Varying a minibinder against a DUF961 domain-containing protein

A tyrosine on a strand of the target, a DUF961 domain-containing protein from Eubacteriales, lay at the heart of the binding site. The starting 94-residue minibinder paired its first strand with this tyrosine's backbone and gathered nonpolar side chains around it. All structures and outcomes described here came from computational prediction, and none was confirmed by experiment.

Target sequence: MSKLVGFRRFTSKKNGKDYCVAEVVTPFNQRELNAGAVGSKTEQVFMPENQYDLLKTSDIGKELQFDYELSGGRAYLVNVTVK

Starting binder sequence: GRLIDASDARFLSFRTDEGHLVLLDRRTFRLYILDEPGLPPLPPDRASVRRLLREVVENAGLVNANLELEIDGHRVRATIDGDRTIDLDIRPPQ

Here is the predicted structure of the unmutated complex.
């Protein structure tokens, strides 16, 4: 379960495209805990293009749900839900 | 394509040392790599593929597992302890 702690828009210097990144805190899984992990990990999640305007200041601290489409040995983040 | 929720216990997810998000389907042992901007493509060389798959099997709890690799272009099959297999496609993200 990932908790939203920030988000930002930026333009990539490599290709000139706009992106939106969510900054989230996510629990370690059981194997990570067994290996000595403590606390929670942080992750950056690139938002789907059609959801760049989804996140609002009032969503800080809320849990995010991520839905992936699997195709050809790749995963694609296709939907984010704010809980 | 198939939709999955990342919290689904069927899938193991972790980030590699190089930052790639990996999803392993625990039922089928199929491996999926998140198509994500700004990351370098996975290099197709044998050592890099072995390093990635070592991370996968260790995160799956198979520490010290013997890995035998068959690499054919962008398709990789790892046999784990002469038994279970993981399939991987290392094509660059679109």
């Amino acid at each position: 379960m990932s908790k939203l702690v920030g988000f930002r828009r930026f333009t990539s210097k490599k290709n000139g495209k706009d992106y939106c990144v969510a900054e989230v805190v996510t629990p370690f899984n059981q194997r990570e805990l067994n290996a000595g992990a403590v606390g929670s990990k942080t992750e950056q999640v690139f938002m789907p293009e059609n959801q760049y305007d989804l996140l609002k200041t009032s969503d800080i601290g809320k849990e995010l749900q991520f839905d992936y489409e699997l195709s050809g040995g790749r995963a694609y983040l296709v939907n984010v839900t704010v809980k | 394509g198939r939709l999955i929720d990342a919290s689904d216990a069927r899938f193991l997810s972790f980030r590699t040392d190089e930052g790639h998000l990996v999803l392993l389907d625990r039922r089928t042992f199929r491996l999926y790599i998140l198509d994500e901007p700004g990351l370098p493509p996975l290099p197709p060389d044998r050592a890099s593929v072995r390093r990635l798959l070592r991370e996968v099997v260790e995160n799956a709890g198979l520490v010290n597992a013997n890995l035998e690799l068959e690499i054919d272009g962008h398709r990789v099959r790892a046999t784990i302890d002469g038994d279970r297999t993981i399939d991987l496609d290392i094509r660059p993200p679109q």

Each trial made a mutation in the parent, the best binder up to that point, and was judged against it.

The first trial, R15→E, reversed the charge of a second-strand arginine that grazed the target's E43 and Q44. The predicted outcome for engagement of the target was a large loss. The variant could not be placed reliably, but repulsion between the new glutamate and E43 was a plausible cause.

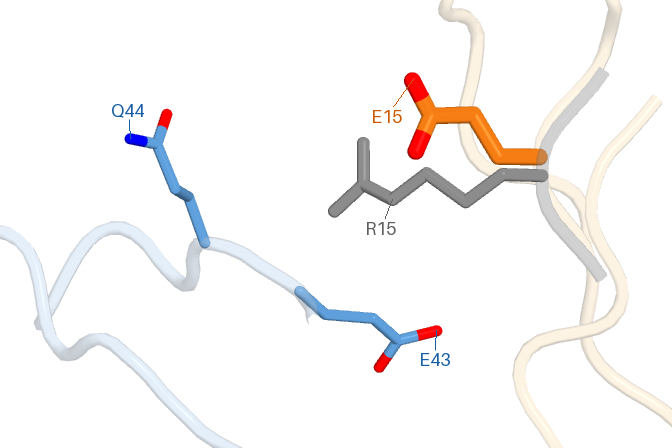
R15→E is shown laid onto the parent's pose, with the old side chain gray, the new one orange and target E43 and Q44 blue. In every panel, a dashed line is a polar contact in that particular model; a bond that most other predictions lack is treated as absent in the text.

E36→W replaced a loop glutamate that rested against the target's F46. Compared with the parent, the modelled binding outcome was a loss. The variant's position on the target was uncertain, so it could only be guessed that the bulky indole fitted poorly there.

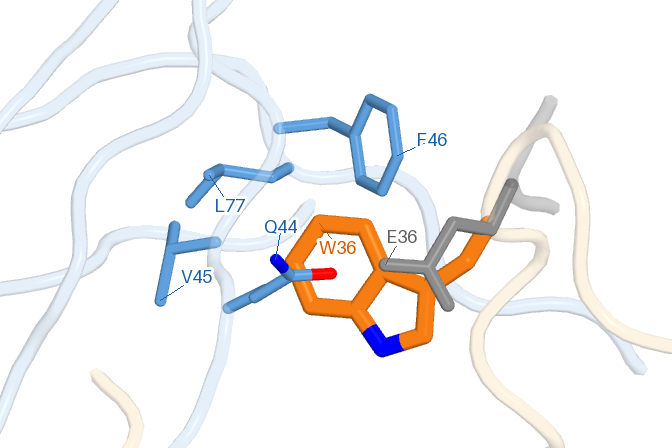
E36→W is shown with target Q44, V45, F46 and L77.

R2→V altered a first-strand residue whose backbone hydrogen-bonded to that of the target's L70. Per the model, it probably left recognition intact, and it was not kept. Valine made the same bond, which needs no particular side chain. Elsewhere, binder N59 gained a hydrogen bond to target N29, while binder A6 lost its pairing with target F66.

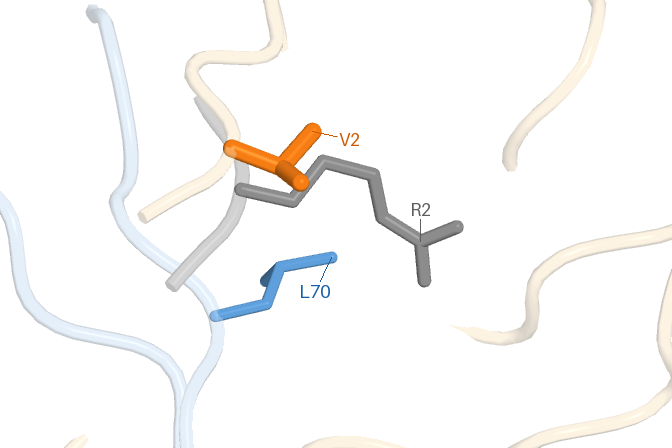
R2→V is shown with target L70.

L34→A shortened a fourth-strand leucine that lay against the target's Y68, A75 and Y76. The predicted effect on engagement was an improvement, and this variant became the parent. Alanine only brushed Y68 and A75, while binder F14 reached target N29 and binder L23 left Y68. The smaller side chain may have let the two proteins settle together more comfortably.

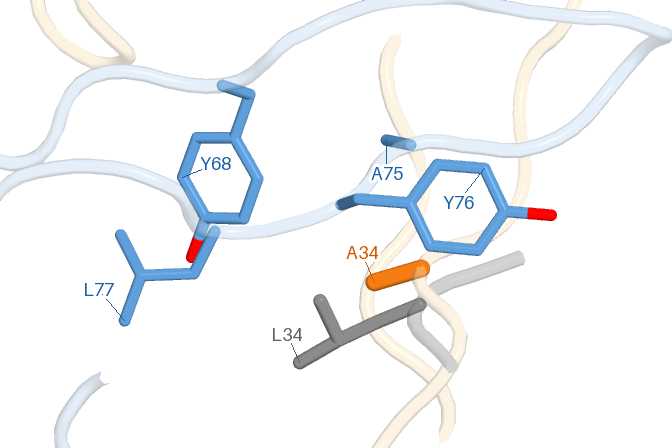
L34→A is shown with target Y68, A75, Y76 and L77.

A34→F put an aromatic ring in place of that alanine and its light contact with Y68 and A75. Against the parent, the computed binding outcome was a large loss. Phenylalanine pressed against both target residues, but binder L21 lost Y68 and binder F14 lost N29. With alanine ahead of both leucine and phenylalanine, the position appeared to have little room.

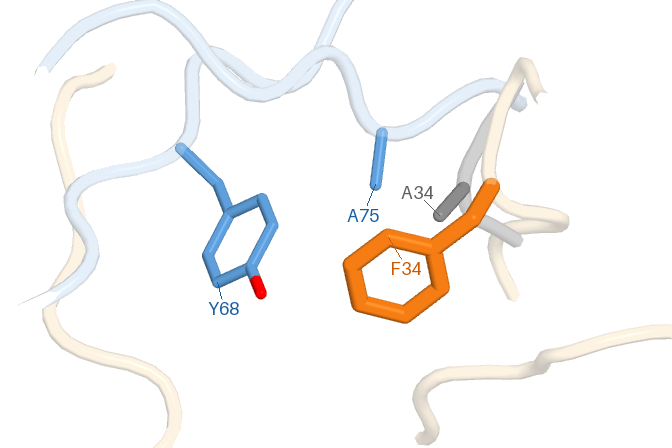
A34→F is shown with target Y68 and A75.

D35→S changed a loop aspartate that paired with the backbone of target A75 and leaned on Y76. The model suggested that it probably impaired recognition. Serine kept both contacts, but binder D17 and E55 lost their hold on target R31, and binder F14 left N29. The local contacts did not explain the result, though the negative charge may have mattered near the target's R74.

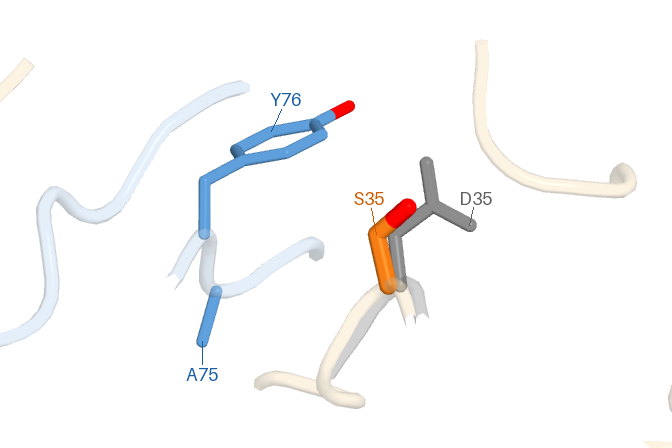
D35→S is shown with target A75 and Y76.

Y32→G removed a fourth-strand ring that covered the target's L70, G73 and R74. The expected outcome for engagement was a loss. Glycine only skimmed that surface, the binder shifted, and its I4 lost backbone pairing with target Y68. The ring likely helped fix the binder's position, and flexible glycine also tends to weaken strands.

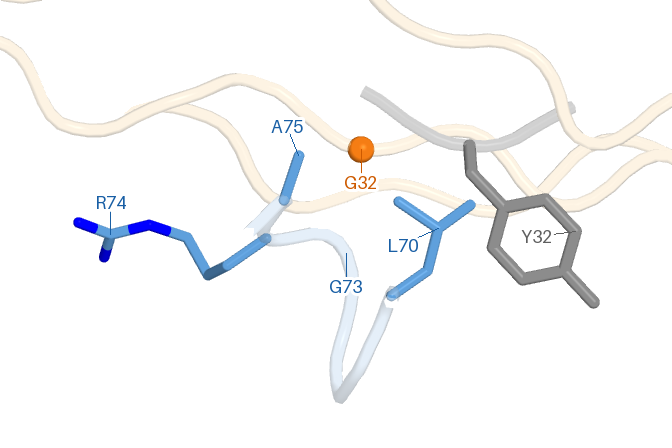
Y32→G is shown with target L70, G73, R74 and A75.

D5→N neutralized a first-strand aspartate that touched target Q65 and sat near the similarly charged D67. Relative to the parent, predicted binding showed a gain, and the mutation was carried forward. Asparagine hydrogen-bonded to Q65, while binder A6 and L23 settled against target F66 and Y68, respectively. An amide of similar size probably relieved the repulsion from D67.

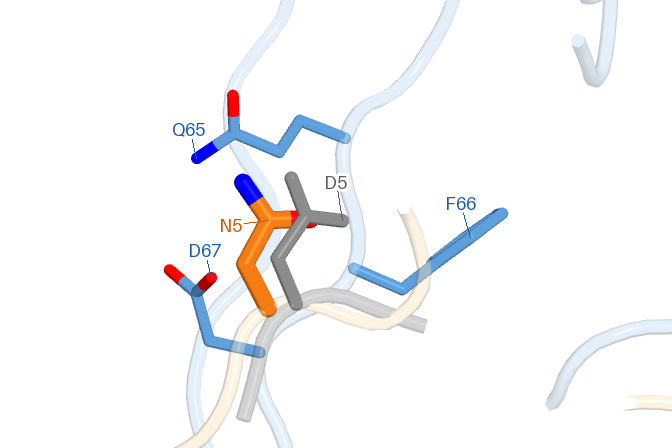
D5→N is shown with target Q65, F66 and D67.

L3→V replaced a first-strand leucine in faint contact with the target's D67, Y68, E69 and V78. According to the model, it probably enhanced recognition, and it joined the parent. Valine nestled against E69 and V78, although binder N5 lost its hydrogen bond to Q65. Side chains branched at the beta carbon favor strands, so valine may have steadied the pairing with the target.

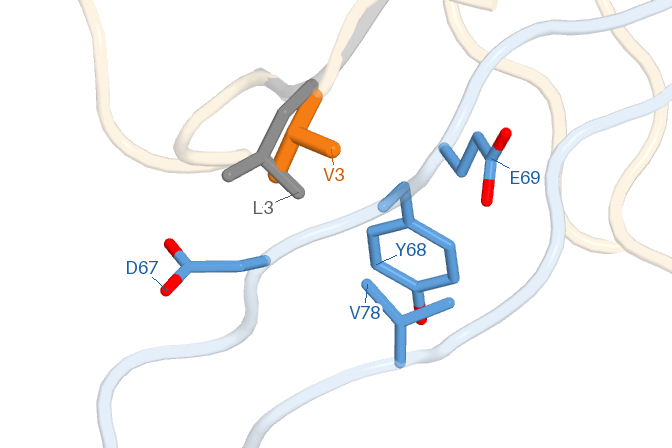
L3→V is shown with target D67, Y68, E69 and V78.

V3→I added a carbon to the valine lying against target E69 and V78. The predicted outcome for engagement was essentially no change, and valine stayed. Isoleucine retained only the E69 contact, suggesting that the shared beta branch mattered more than touching V78.

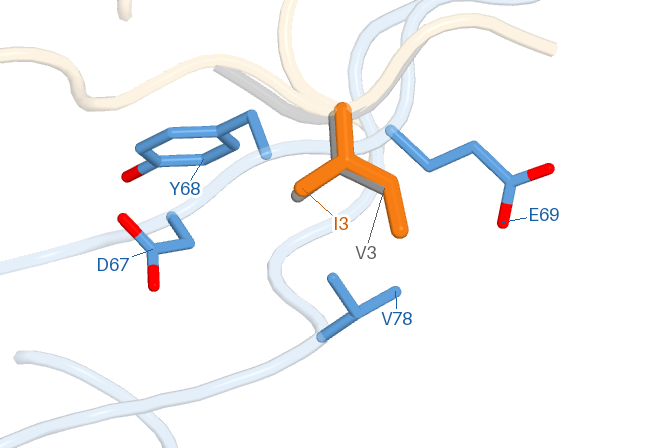
V3→I is shown with target D67, Y68, E69 and V78.

I33→W enlarged a fourth-strand residue that lay against target R74 and hydrogen-bonded through its backbone to G73, R74 and A75. With the parent as reference, the modelled binding outcome was a loss. Tryptophan still paired with G73 and A75 and touched R74, but the bonds from binder positions 33 and 34 to R74 disappeared, as did the pairing of binder D35 with A75. Its bulk probably disturbed this stretch of backbone.

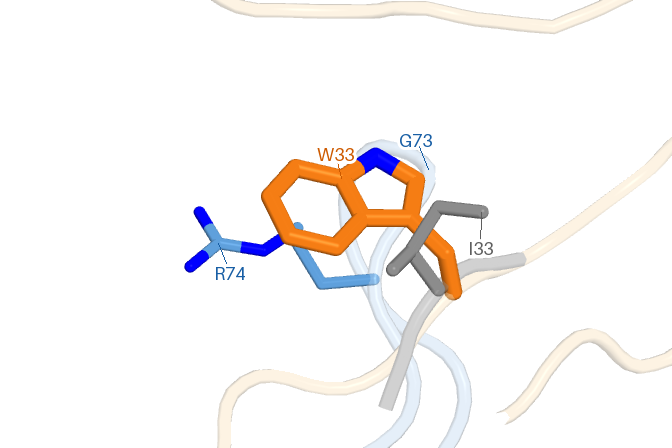
I33→W is shown with target G73 and R74.

V3→Y placed an aromatic residue where valine met target E69 and V78. Per the model, it probably impaired recognition severely. Tyrosine touched the same residues and binder N5 regained its bond to Q65, but binder L23 left Y68 and binder D35 lost a salt bridge to target R74. A large side chain without a beta branch may have strained the fit well beyond its own position.

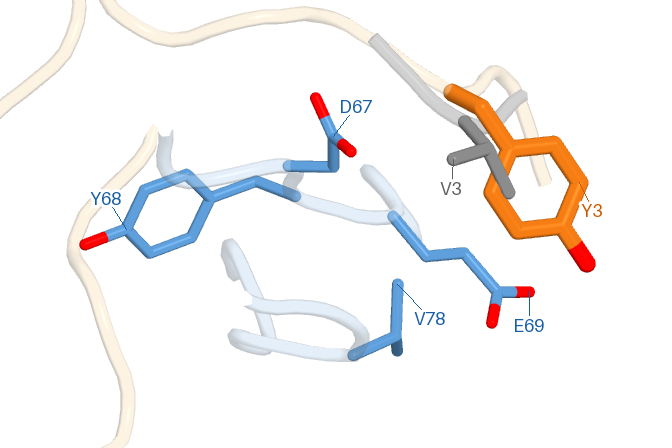
V3→Y is shown with target D67, Y68, E69 and V78.

E55→W replaced a helix glutamate that lay alongside target R31 and formed a salt bridge with it. The computed effect on engagement was a large loss. Tryptophan found no lasting partner, binder E58 drew away from R31, and binder R15 and N59 lost contacts with target N29. The charge pair likely anchored this side of the interface.

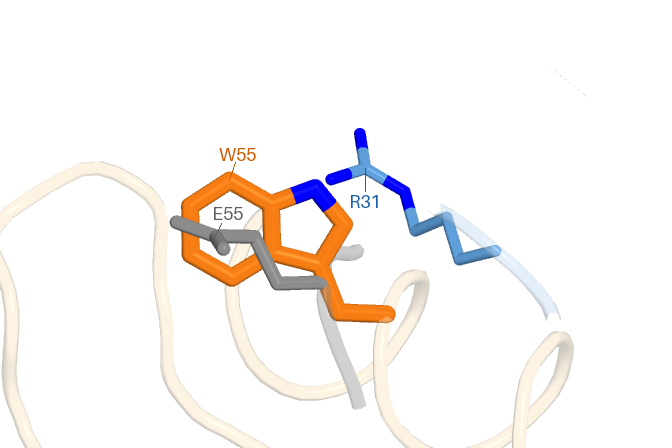
E55→W is shown with target R31.

L21→K put a charge in place of a third-strand leucine resting on target Y68. Set against the parent, the predicted binding outcome was a loss. Lysine formed a salt bridge with target E43 and a hydrogen bond to Y68, yet binder R15 lost its bond to N29, and binder D17 and E55 lost contacts with R31. The new polar interactions apparently did not repay these losses and the cost of a charge in a nonpolar cluster.

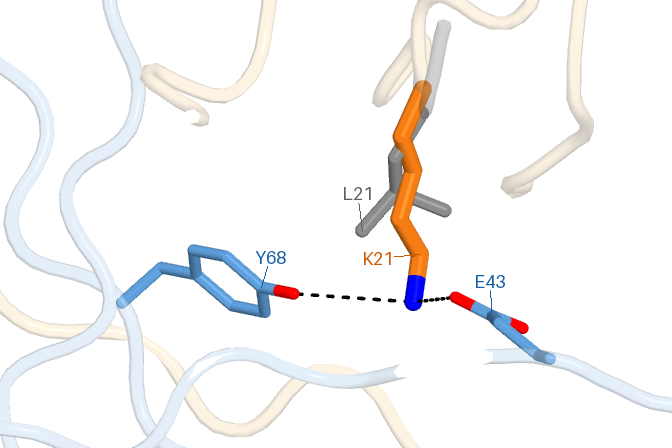
L21→K is shown with target E43 and Y68.

I33→V trimmed the isoleucine that touched target R74 and bonded through its backbone to G73, R74 and A75. By the model's estimate, it probably left recognition intact, and isoleucine was retained. Valine kept the pairing with G73 and A75 but gave up R74, which binder D35 now leaned against. A compact, beta-branched residue seemed sufficient.

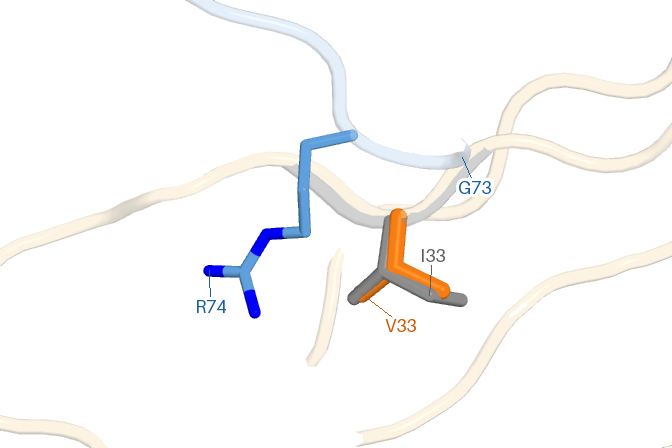
I33→V is shown with target G73 and R74.

E58→D shortened a helix glutamate that touched target R31 and formed a salt bridge with it. The predicted outcome for engagement was no appreciable change, so the parent stood. Aspartate preserved both interactions, suggesting that either length could deliver the charge.

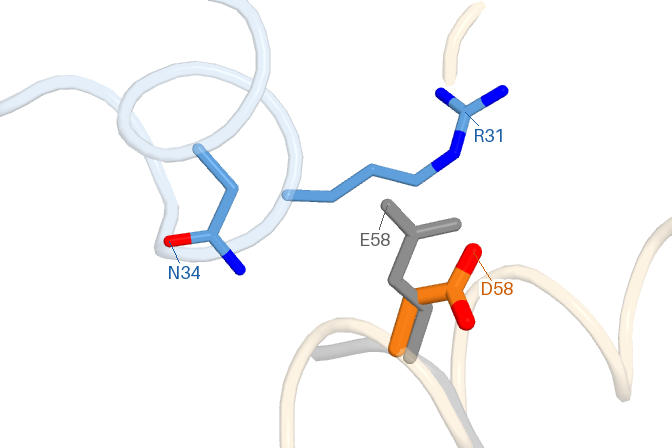
E58→D is shown with target R31 and N34.

The best design of the series carried L3→V/D5→N/L34→A. It ranked far above the start in predicted binding, and its interface was modelled with confidence.

Final binder sequence: GRVINASDARFLSFRTDEGHLVLLDRRTFRLYIADEPGLPPLPPDRASVRRLLREVVENAGLVNANLELEIDGHRVRATIDGDRTIDLDIRPPQ

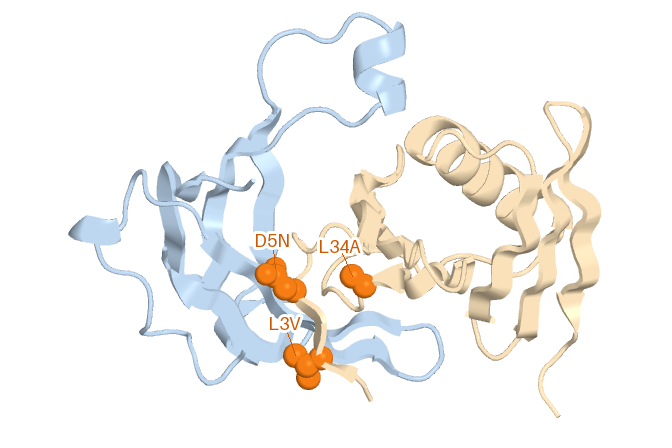
The whole final complex is shown with the target pale blue, the binder pale orange and the side chains of L3→V/D5→N/L34→A as orange spheres.

Taken together, the predictions favored a binder that paired its backbone with the target along two stretches: binder positions 2, 4 and 6 with target L70, Y68 and F66, and binder positions 33 and 35 with target G73 and A75. They preferred valine or isoleucine at binder positions 3 and 33, neutral asparagine at 5 beside target D67, small alanine at 34 and aspartate at 35. Position 2 accepted either arginine or valine.

Around that backbone, the favored design covered target Y68 and L70 with the largely nonpolar I4, F11, L21, L23 and Y32. It also matched charges, setting binder R15 against target E43, binder D35 against target R74, and binder D17, E55 and either acidic residue at 58 around target R31. The predictions argued against large aromatics at binder positions 3, 33, 34, 36 and 55, an acid at 5 or 15, lysine at 21, and stripping the side chain from 32.